# A minibinder on the strands of archaeal translation initiation factor 5A

Our starting design is a helical minibinder of 93 residues, lying across the β-strands of its target, archaeal translation initiation factor 5A.

Here is the target: MSVNYATLGDLKKGSYIVIDGEPCRIVEMSRAKTGKHGSAKAHVVAICVFSGQKKSLVAPVDTRVQIPVIEKRLGQVLADMGDMVQIMDLETYDTFEVEKPGGNEEEEQLAAKLQPGVTVEYWLIMGKPKIIRIRSSSS

And here is the starting binder: DLLKKFVETFAGQLANATPEQQRKILKNNLLFNQSKAAKLAAEGKDEEAAVYYEPARAIADQFDPPDQRDEIKFEIDNDLRDVKRRVARERRQ

Predicted complex (target, then binder):
Amino acid sequence: MSVNYATLGDLKKGSYIVIDGEPCRIVEMSRAKTGKHGSAKAHVVAICVFSGQKKSLVAPVDTRVQIPVIEKRLGQVLADMGDMVQIMDLETYDTFEVEKPGGNEEEEQLAAKLQPGVTVEYWLIMGKPKIIRIRSSSS
Amino acid sequence: DLLKKFVETFAGQLANATPEQQRKILKNNLLFNQSKAAKLAAEGKDEEAAVYYEPARAIADQFDPPDQRDEIKFEIDNDLRDVKRRVARERRQ
Repeated sequence: MSVNYATLGDLKKGSYIVIDGEPCRIVEMSRAKTGKHGSAKAHVVAICVFSGQKKSLVAPVDTRVQIPVIEKRLGQVLADMGDMVQIMDLETYDTFEVEKPGGNEEEEQLAAKLQPGVTVEYWLIMGKPKIIRIRSSSS
Repeated sequence: DLLKKFVETFAGQLANATPEQQRKILKNNLLFNQSKAAKLAAEGKDEEAAVYYEPARAIADQFDPPDQRDEIKFEIDNDLRDVKRRVARERRQ
């Protein structure tokens, strides 16, 4: 349910990785070899999806790491609760609250468009919902 | 105003739903809003609790069997009244 496993060296910028129990998106990744026959090390910088915290990891490329399970779903905004929006999943009709996007101008502009009736794509990232984009149909 | 927009969106969903889907929509939305309100009230956050009891009451109005509807509404109306009374008392202090 929560995580899968991968080899660190198979990940790249834009990949998702679990660091300290939190799902994070890799924003920088580089490799360096130590000598002619030495194992390579990866230098990863990632931004945690929910906290926005920047984290780094330096480890051999053959290190087994956790990657988050991500399920992409559609929901409809039912109510604007201030810092949160109430969403109903369009397949299961499960109802829950999700934090509005924020922290930069682009995400604040997205948050301003989250009105009742809007259809959104949200992801369940290790079971926790995050609004990704608006998917309201053009007619 | 918040409640009005909720009711309009919710009614639109029900109008486009099969009877089975309507039951899921009603059940899940009632459960979420009522449970959230009760939790907030238990934590002493009465103003926030009222924000969730209002949609819960509006959802209860949509239940078809009149006796089931009246029973659910009675419970919510009592809880909402208690929350609002506590808020009014706190504001006078």

The binder's second helix makes most of the contacts, running from target Y93 and M88 to Q86 and E97. Its first helix rests on target Q76, L78 and P116, and its third reaches M81 and E97. Every structure and outcome here is a model prediction, so experiments might tell a different story.

Each round makes a substitution in the running best, initially our starting binder.

## Round 1: Q13I

Q13, on the first helix, hydrogen-bonds to target Q76 and lies against Q76 and M88. If we introduce Q13I, we see tighter predicted binding. Isoleucine touches Q76 without the hydrogen bond, suggesting that a nonpolar side chain suits this spot. We carry Q13I forward.

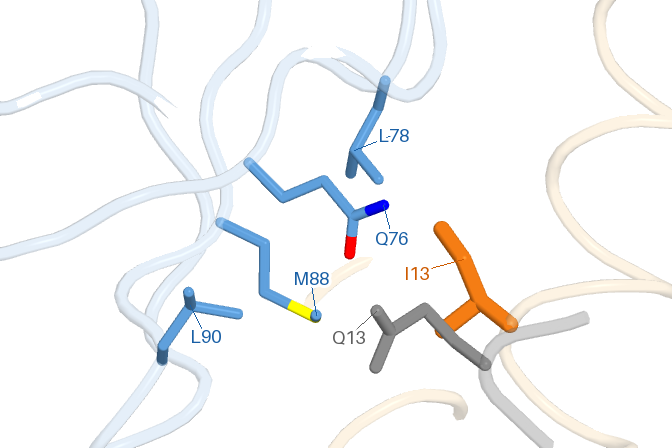
Q13I is shown with the old side chain gray, the new one orange, and target Q76, L78, M88 and L90 blue. Dashes in these pictures mark polar contacts in a single prediction; some don't hold up in repeat predictions, and the text doesn't count them.

## Round 2: N33L

N33, on the second helix, hydrogen-bonds to target Q86. The modeled complex suggests that N33L greatly loosens binding versus the running best. Leucine finds no lasting contact, and binder Y52 lets go of target E97. Q86 probably needs a polar partner, so N33 stays.

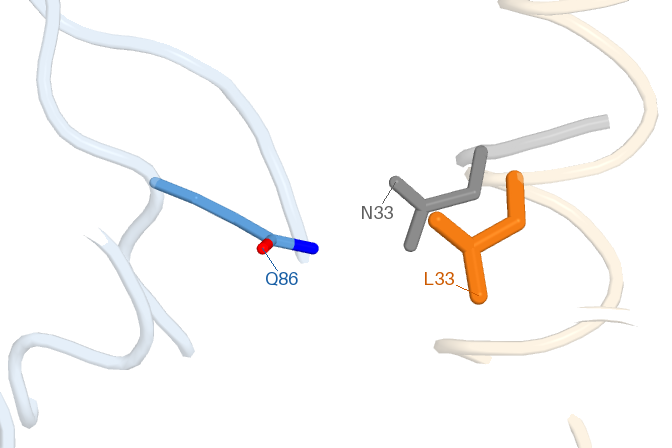
N33L is shown beside target Q86.

## Round 3: I13L

Back on the first helix, I13 touches target Q76. The I13L variant is predicted to bind about as tightly as the running best. Leucine reaches target Q76 and M88, so either nonpolar shape seems to fit. We keep isoleucine.

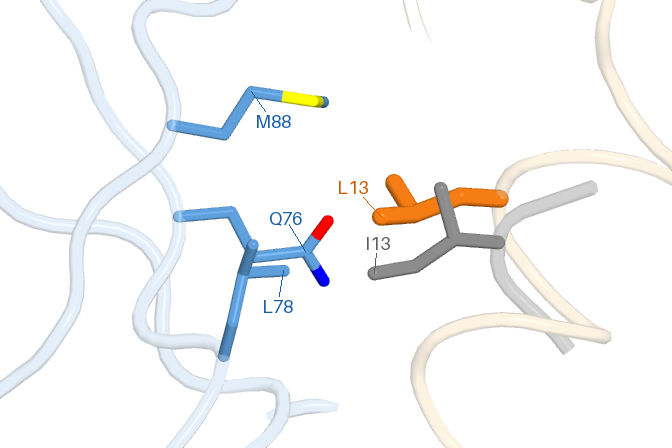
I13L appears with target Q76, L78 and M88.

## Round 4: Y52R

Y52, on the third helix, sits against target M81 and E97 and hydrogen-bonds to the latter. After Y52R, predicted binding is reduced. Arginine keeps M81 and forms a salt bridge with E97, which apparently cannot replace the ring's packing. Tyrosine stays.

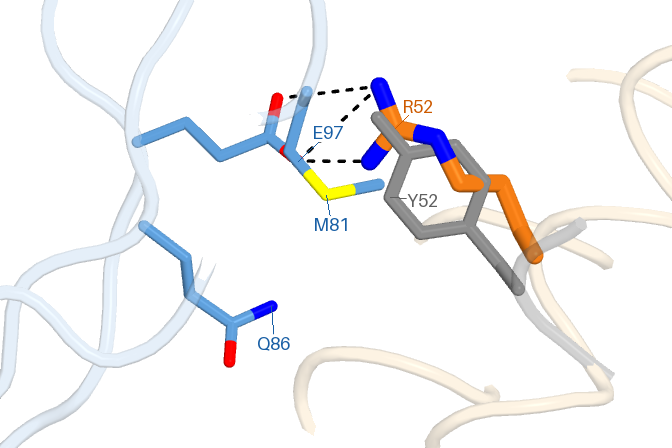
Y52R is drawn with target M81, Q86 and E97.

## Round 5: Y52L

The same tyrosine, spanning target M81 and E97, now becomes leucine. With Y52L, we see looser predicted binding than the running best. Leucine holds only M81, and binder N33 loses its hydrogen bond to target Q86. Nonpolar contact alone seems insufficient, and we keep Y52.

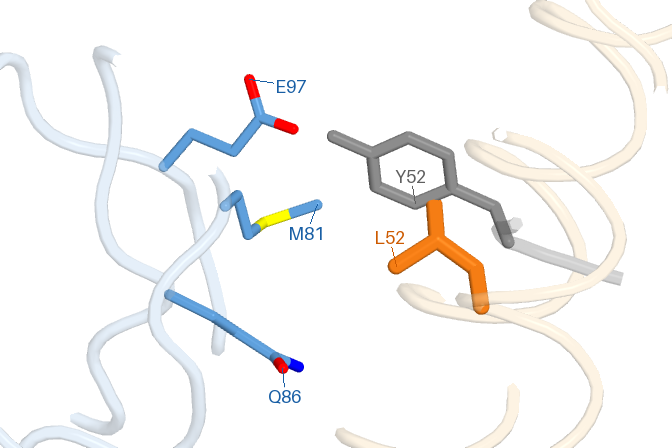
Y52L is shown near target M81, Q86 and E97.

## Round 6: F32K

F32, on the second helix, nestles among target Q86, T95, F96 and E97. Modeling suggests that F32K loosens binding sharply versus the running best. The variant cannot be placed reliably, so its contacts are unknown. A flexible, charged chain probably cannot fill in for the broad ring, and F32 stays.

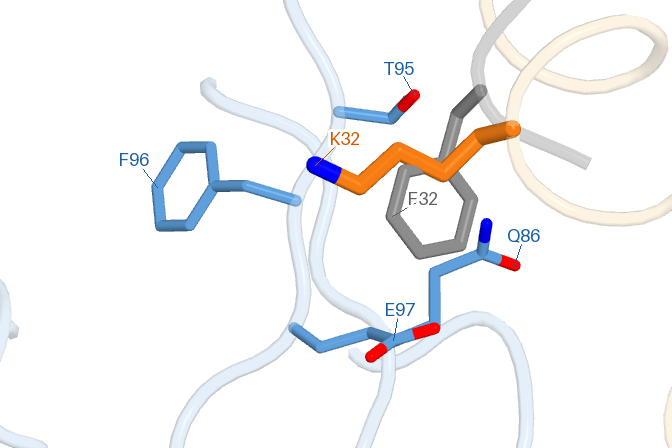
F32K appears with target Q86, T95, F96 and E97.

## Round 7: I25D

I25, also on the second helix, presses against target M88 and Y93. The I25D variant is predicted to bind far less tightly than the running best. No trustworthy arrangement emerges, but burying a charge against these largely nonpolar side chains is probably costly. We keep I25.

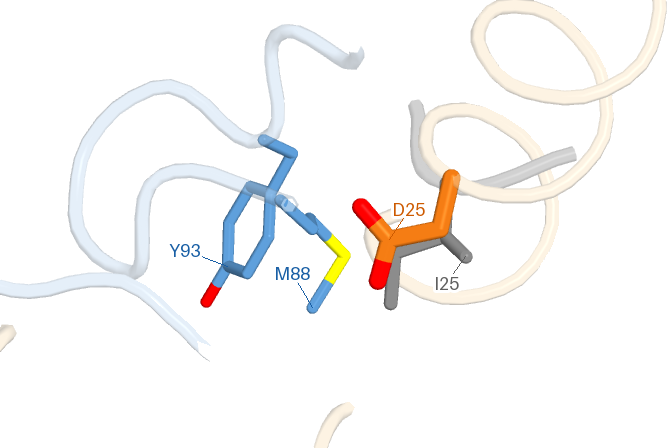
I25D is laid onto the earlier design's pose, beside target M88 and Y93.

## Round 8: V51K

V51, on the third helix, only grazes target M81. After V51K, predicted binding improves. Lysine also just brushes M81, so the contacts do not explain the gain. V51K joins the running best.

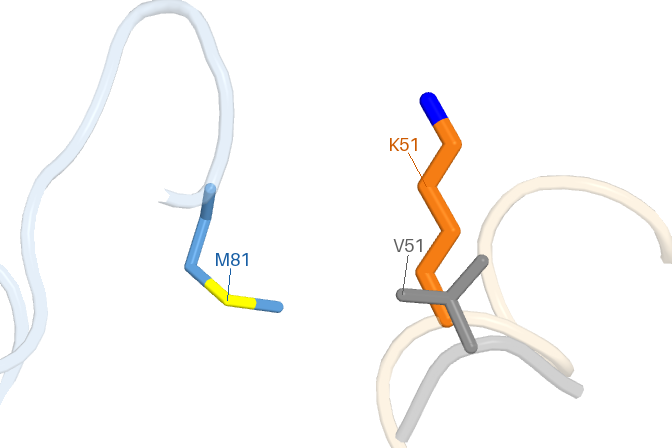
V51K is drawn near target M81.

## Round 9: P55L

P55, a turn farther along, has no consistent contact with the target. If we introduce P55L, we see tighter predicted binding. Leucine settles against target M81, as does binder L2, while binder N29 switches its hydrogen bond from target Q86 to T95. The added packing probably helps, and removing proline may steady the helix. We carry P55L forward.

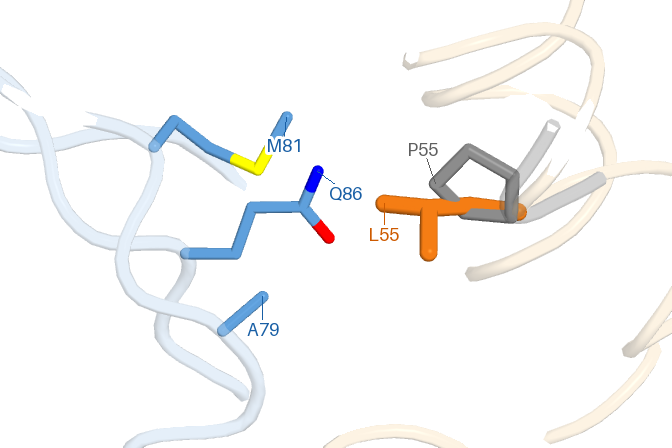
P55L is shown with target A79, M81 and Q86.

## Round 10: N29H

N29, on the second helix, touches and hydrogen-bonds to target T95. The modeled complex suggests that N29H loosens binding versus the running best. Histidine keeps those interactions and adds target L78 and M88, so lost contacts are no explanation. Perhaps the ring crowds the site; N29 stays.

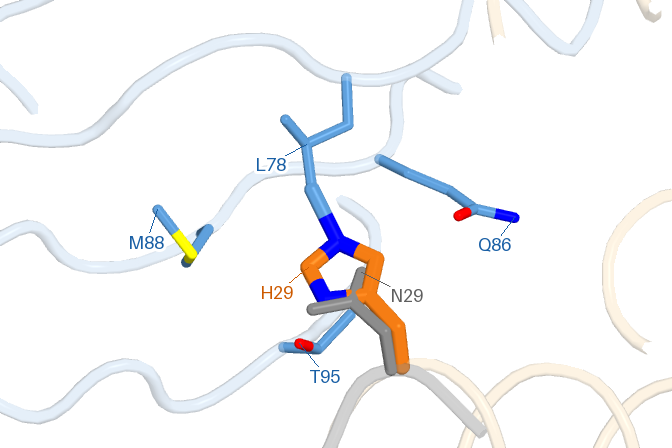
N29H appears among target L78, Q86, M88 and T95.

## Round 11: L2R

L2, early in the first helix, leans on target M81. The L2R variant is expected to bind about as tightly as the running best. Arginine retains M81 and hydrogen-bonds to the backbone of target D80, perhaps gaining only what it gives up with water. We keep L2.

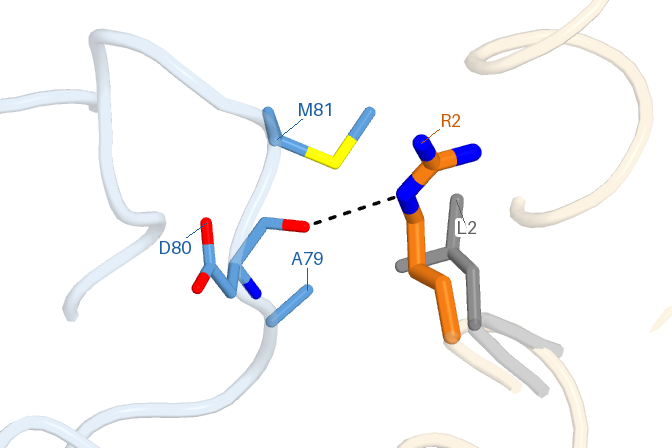
L2R is drawn with target A79, D80 and M81.

## Round 12: K36R

K36, on the second helix, forms a salt bridge with target E97. After K36R, predicted binding is essentially unchanged. Arginine makes the same bridge, suggesting that either positive side chain serves. Lysine stays.

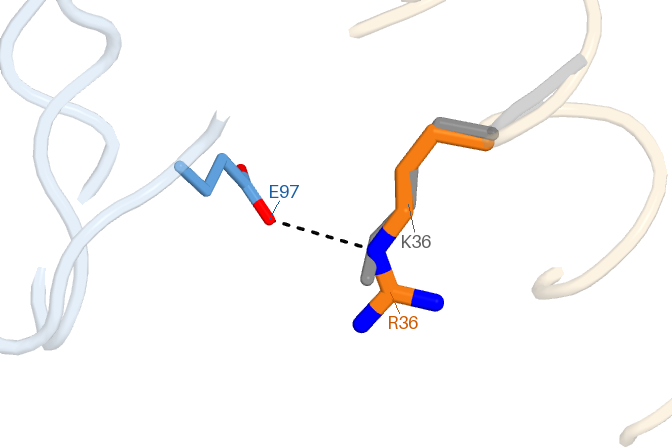
K36R is shown beside target E97.

## Round 13: Y52Q

We return to Y52 and its hold on target M81 and E97. If we introduce Y52Q, we see looser predicted binding. Glutamine only skims target M81, Q86 and E97. Like arginine and leucine, it probably lacks tyrosine's combination of broad packing and a well-placed hydroxyl. We keep Y52.

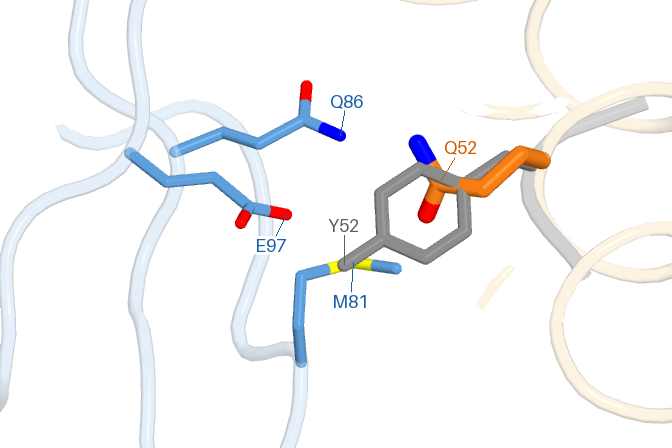
Y52Q appears with target M81, Q86 and E97.

## Round 14: I13P

In the running best, I13 now touches both Q76 and M88 on the target. The modeled complex suggests that I13P loosens binding. Proline retains only M88 and may distort the first helix, so isoleucine stays.

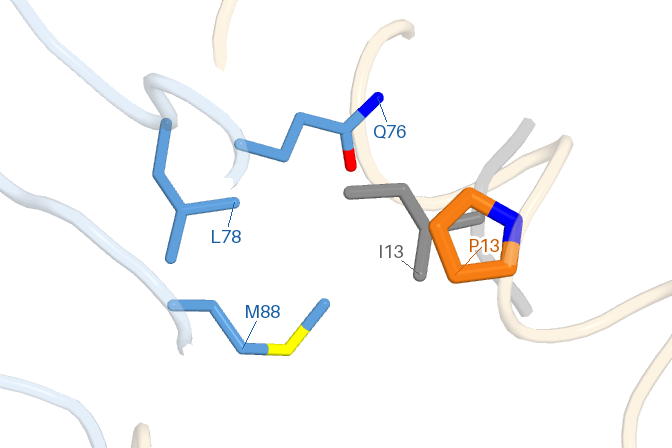
I13P is drawn with target Q76, L78 and M88.

## Round 15: L55R

L55 rests on target M81. The L55R variant is predicted to bind less tightly than the running best. Arginine still touches M81, but binder L2 shifts from there to target D80. A charge probably disturbs this nonpolar cluster, and we keep L55.

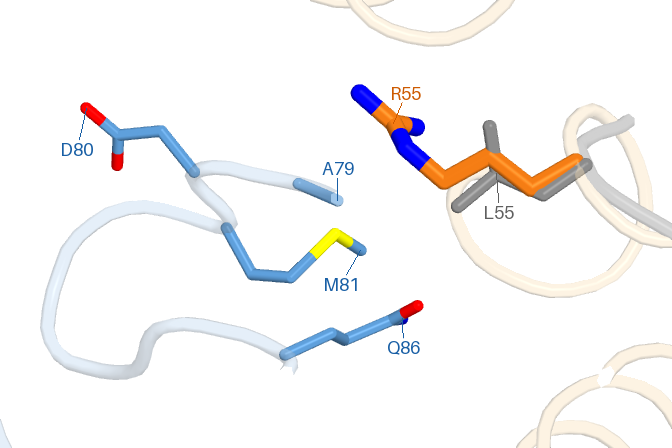
L55R is shown with target A79, D80, M81 and Q86.

## Round 16: F6R

F6, on the first helix, covers target L78. After F6R, predicted binding is greatly reduced. Arginine meets target A79 instead, while binder L2 and N29 lose their packing against target M81 and T95, respectively. The ring probably helps seat its neighbors, so F6 stays.

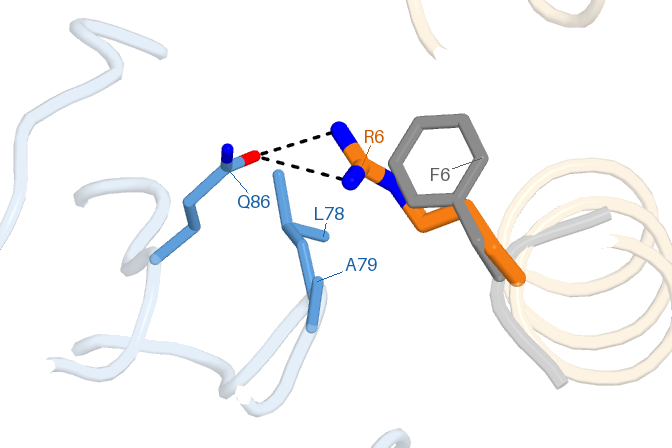
F6R appears near target L78, A79 and Q86.

## Round 17: N28Y

N28, on the second helix, touches target Y93 and hydrogen-bonds to its backbone. If we introduce N28Y, we see predicted binding hold steady. Tyrosine lies against Y93 without that bond, and its larger surface may compensate. We keep N28.

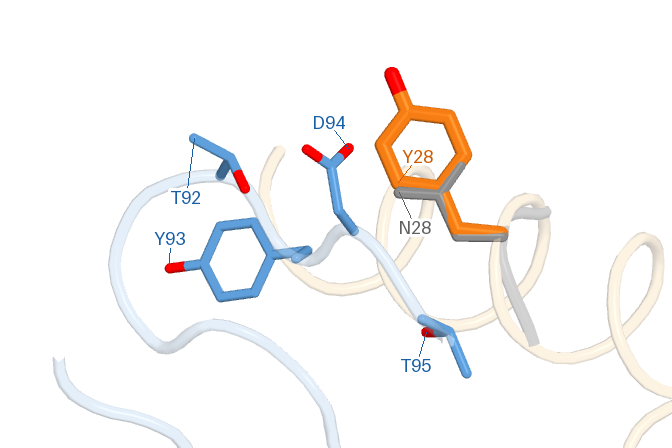
N28Y is drawn with target T92, Y93, D94 and T95.

## Round 18: K24R

K24, a turn earlier, also lies along target Y93. The modeled complex suggests that K24R leaves binding about level with the running best. Arginine keeps Y93 and adds a hydrogen bond to the backbone of target T92, where competing water may limit its value. K24 stays.

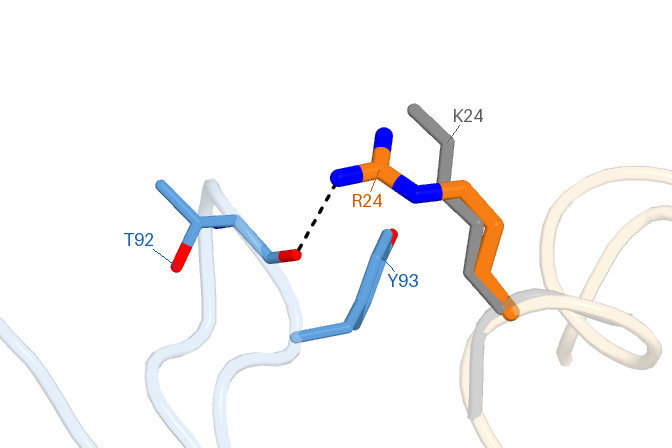
K24R is shown beside target T92 and Y93.

## Q13I/V51K/P55L and what this target wants

The best design overall carries Q13I/V51K/P55L and is predicted to bind far more tightly than the start, with a confidently modeled interface.

Here is its sequence: DLLKKFVETFAGILANATPEQQRKILKNNLLFNQSKAAKLAAEGKDEEAAKYYELARAIADQFDPPDQRDEIKFEIDNDLRDVKRRVARERRQ

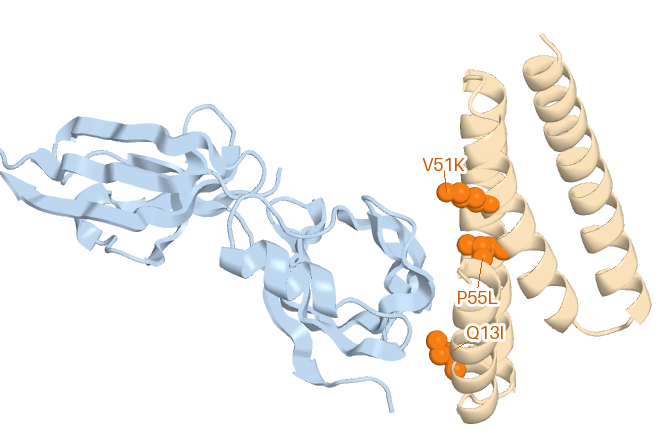
The final complex shows the target in pale blue and the binder in pale orange, with the Q13I/V51K/P55L side chains as orange spheres.

The predictions favor a binder with a nonpolar core: F6 on target L78, I25 on target M88 and Y93, and F32 among target Q86, T95, F96 and E97. Around it they favor isoleucine or leucine at binder position 13, leucine at 55 against target M81, and, for unclear reasons, lysine at 51.

They also favor well-fitted polar partners: binder N29 for target T95, binder N33 for target Q86, and binder Y52 spanning target M81 and E97. Binder positions 2, 24 and 36 tolerate arginine, and 28 tolerates tyrosine, without predicted gain.

The binder changes most strongly disfavored are the charges tried at 6, 25 and 32, and leucine at 33. The predictions also steer us away from proline at 13 or 55, arginine at 55, histidine at 29, and trading Y52 for arginine, leucine or glutamine.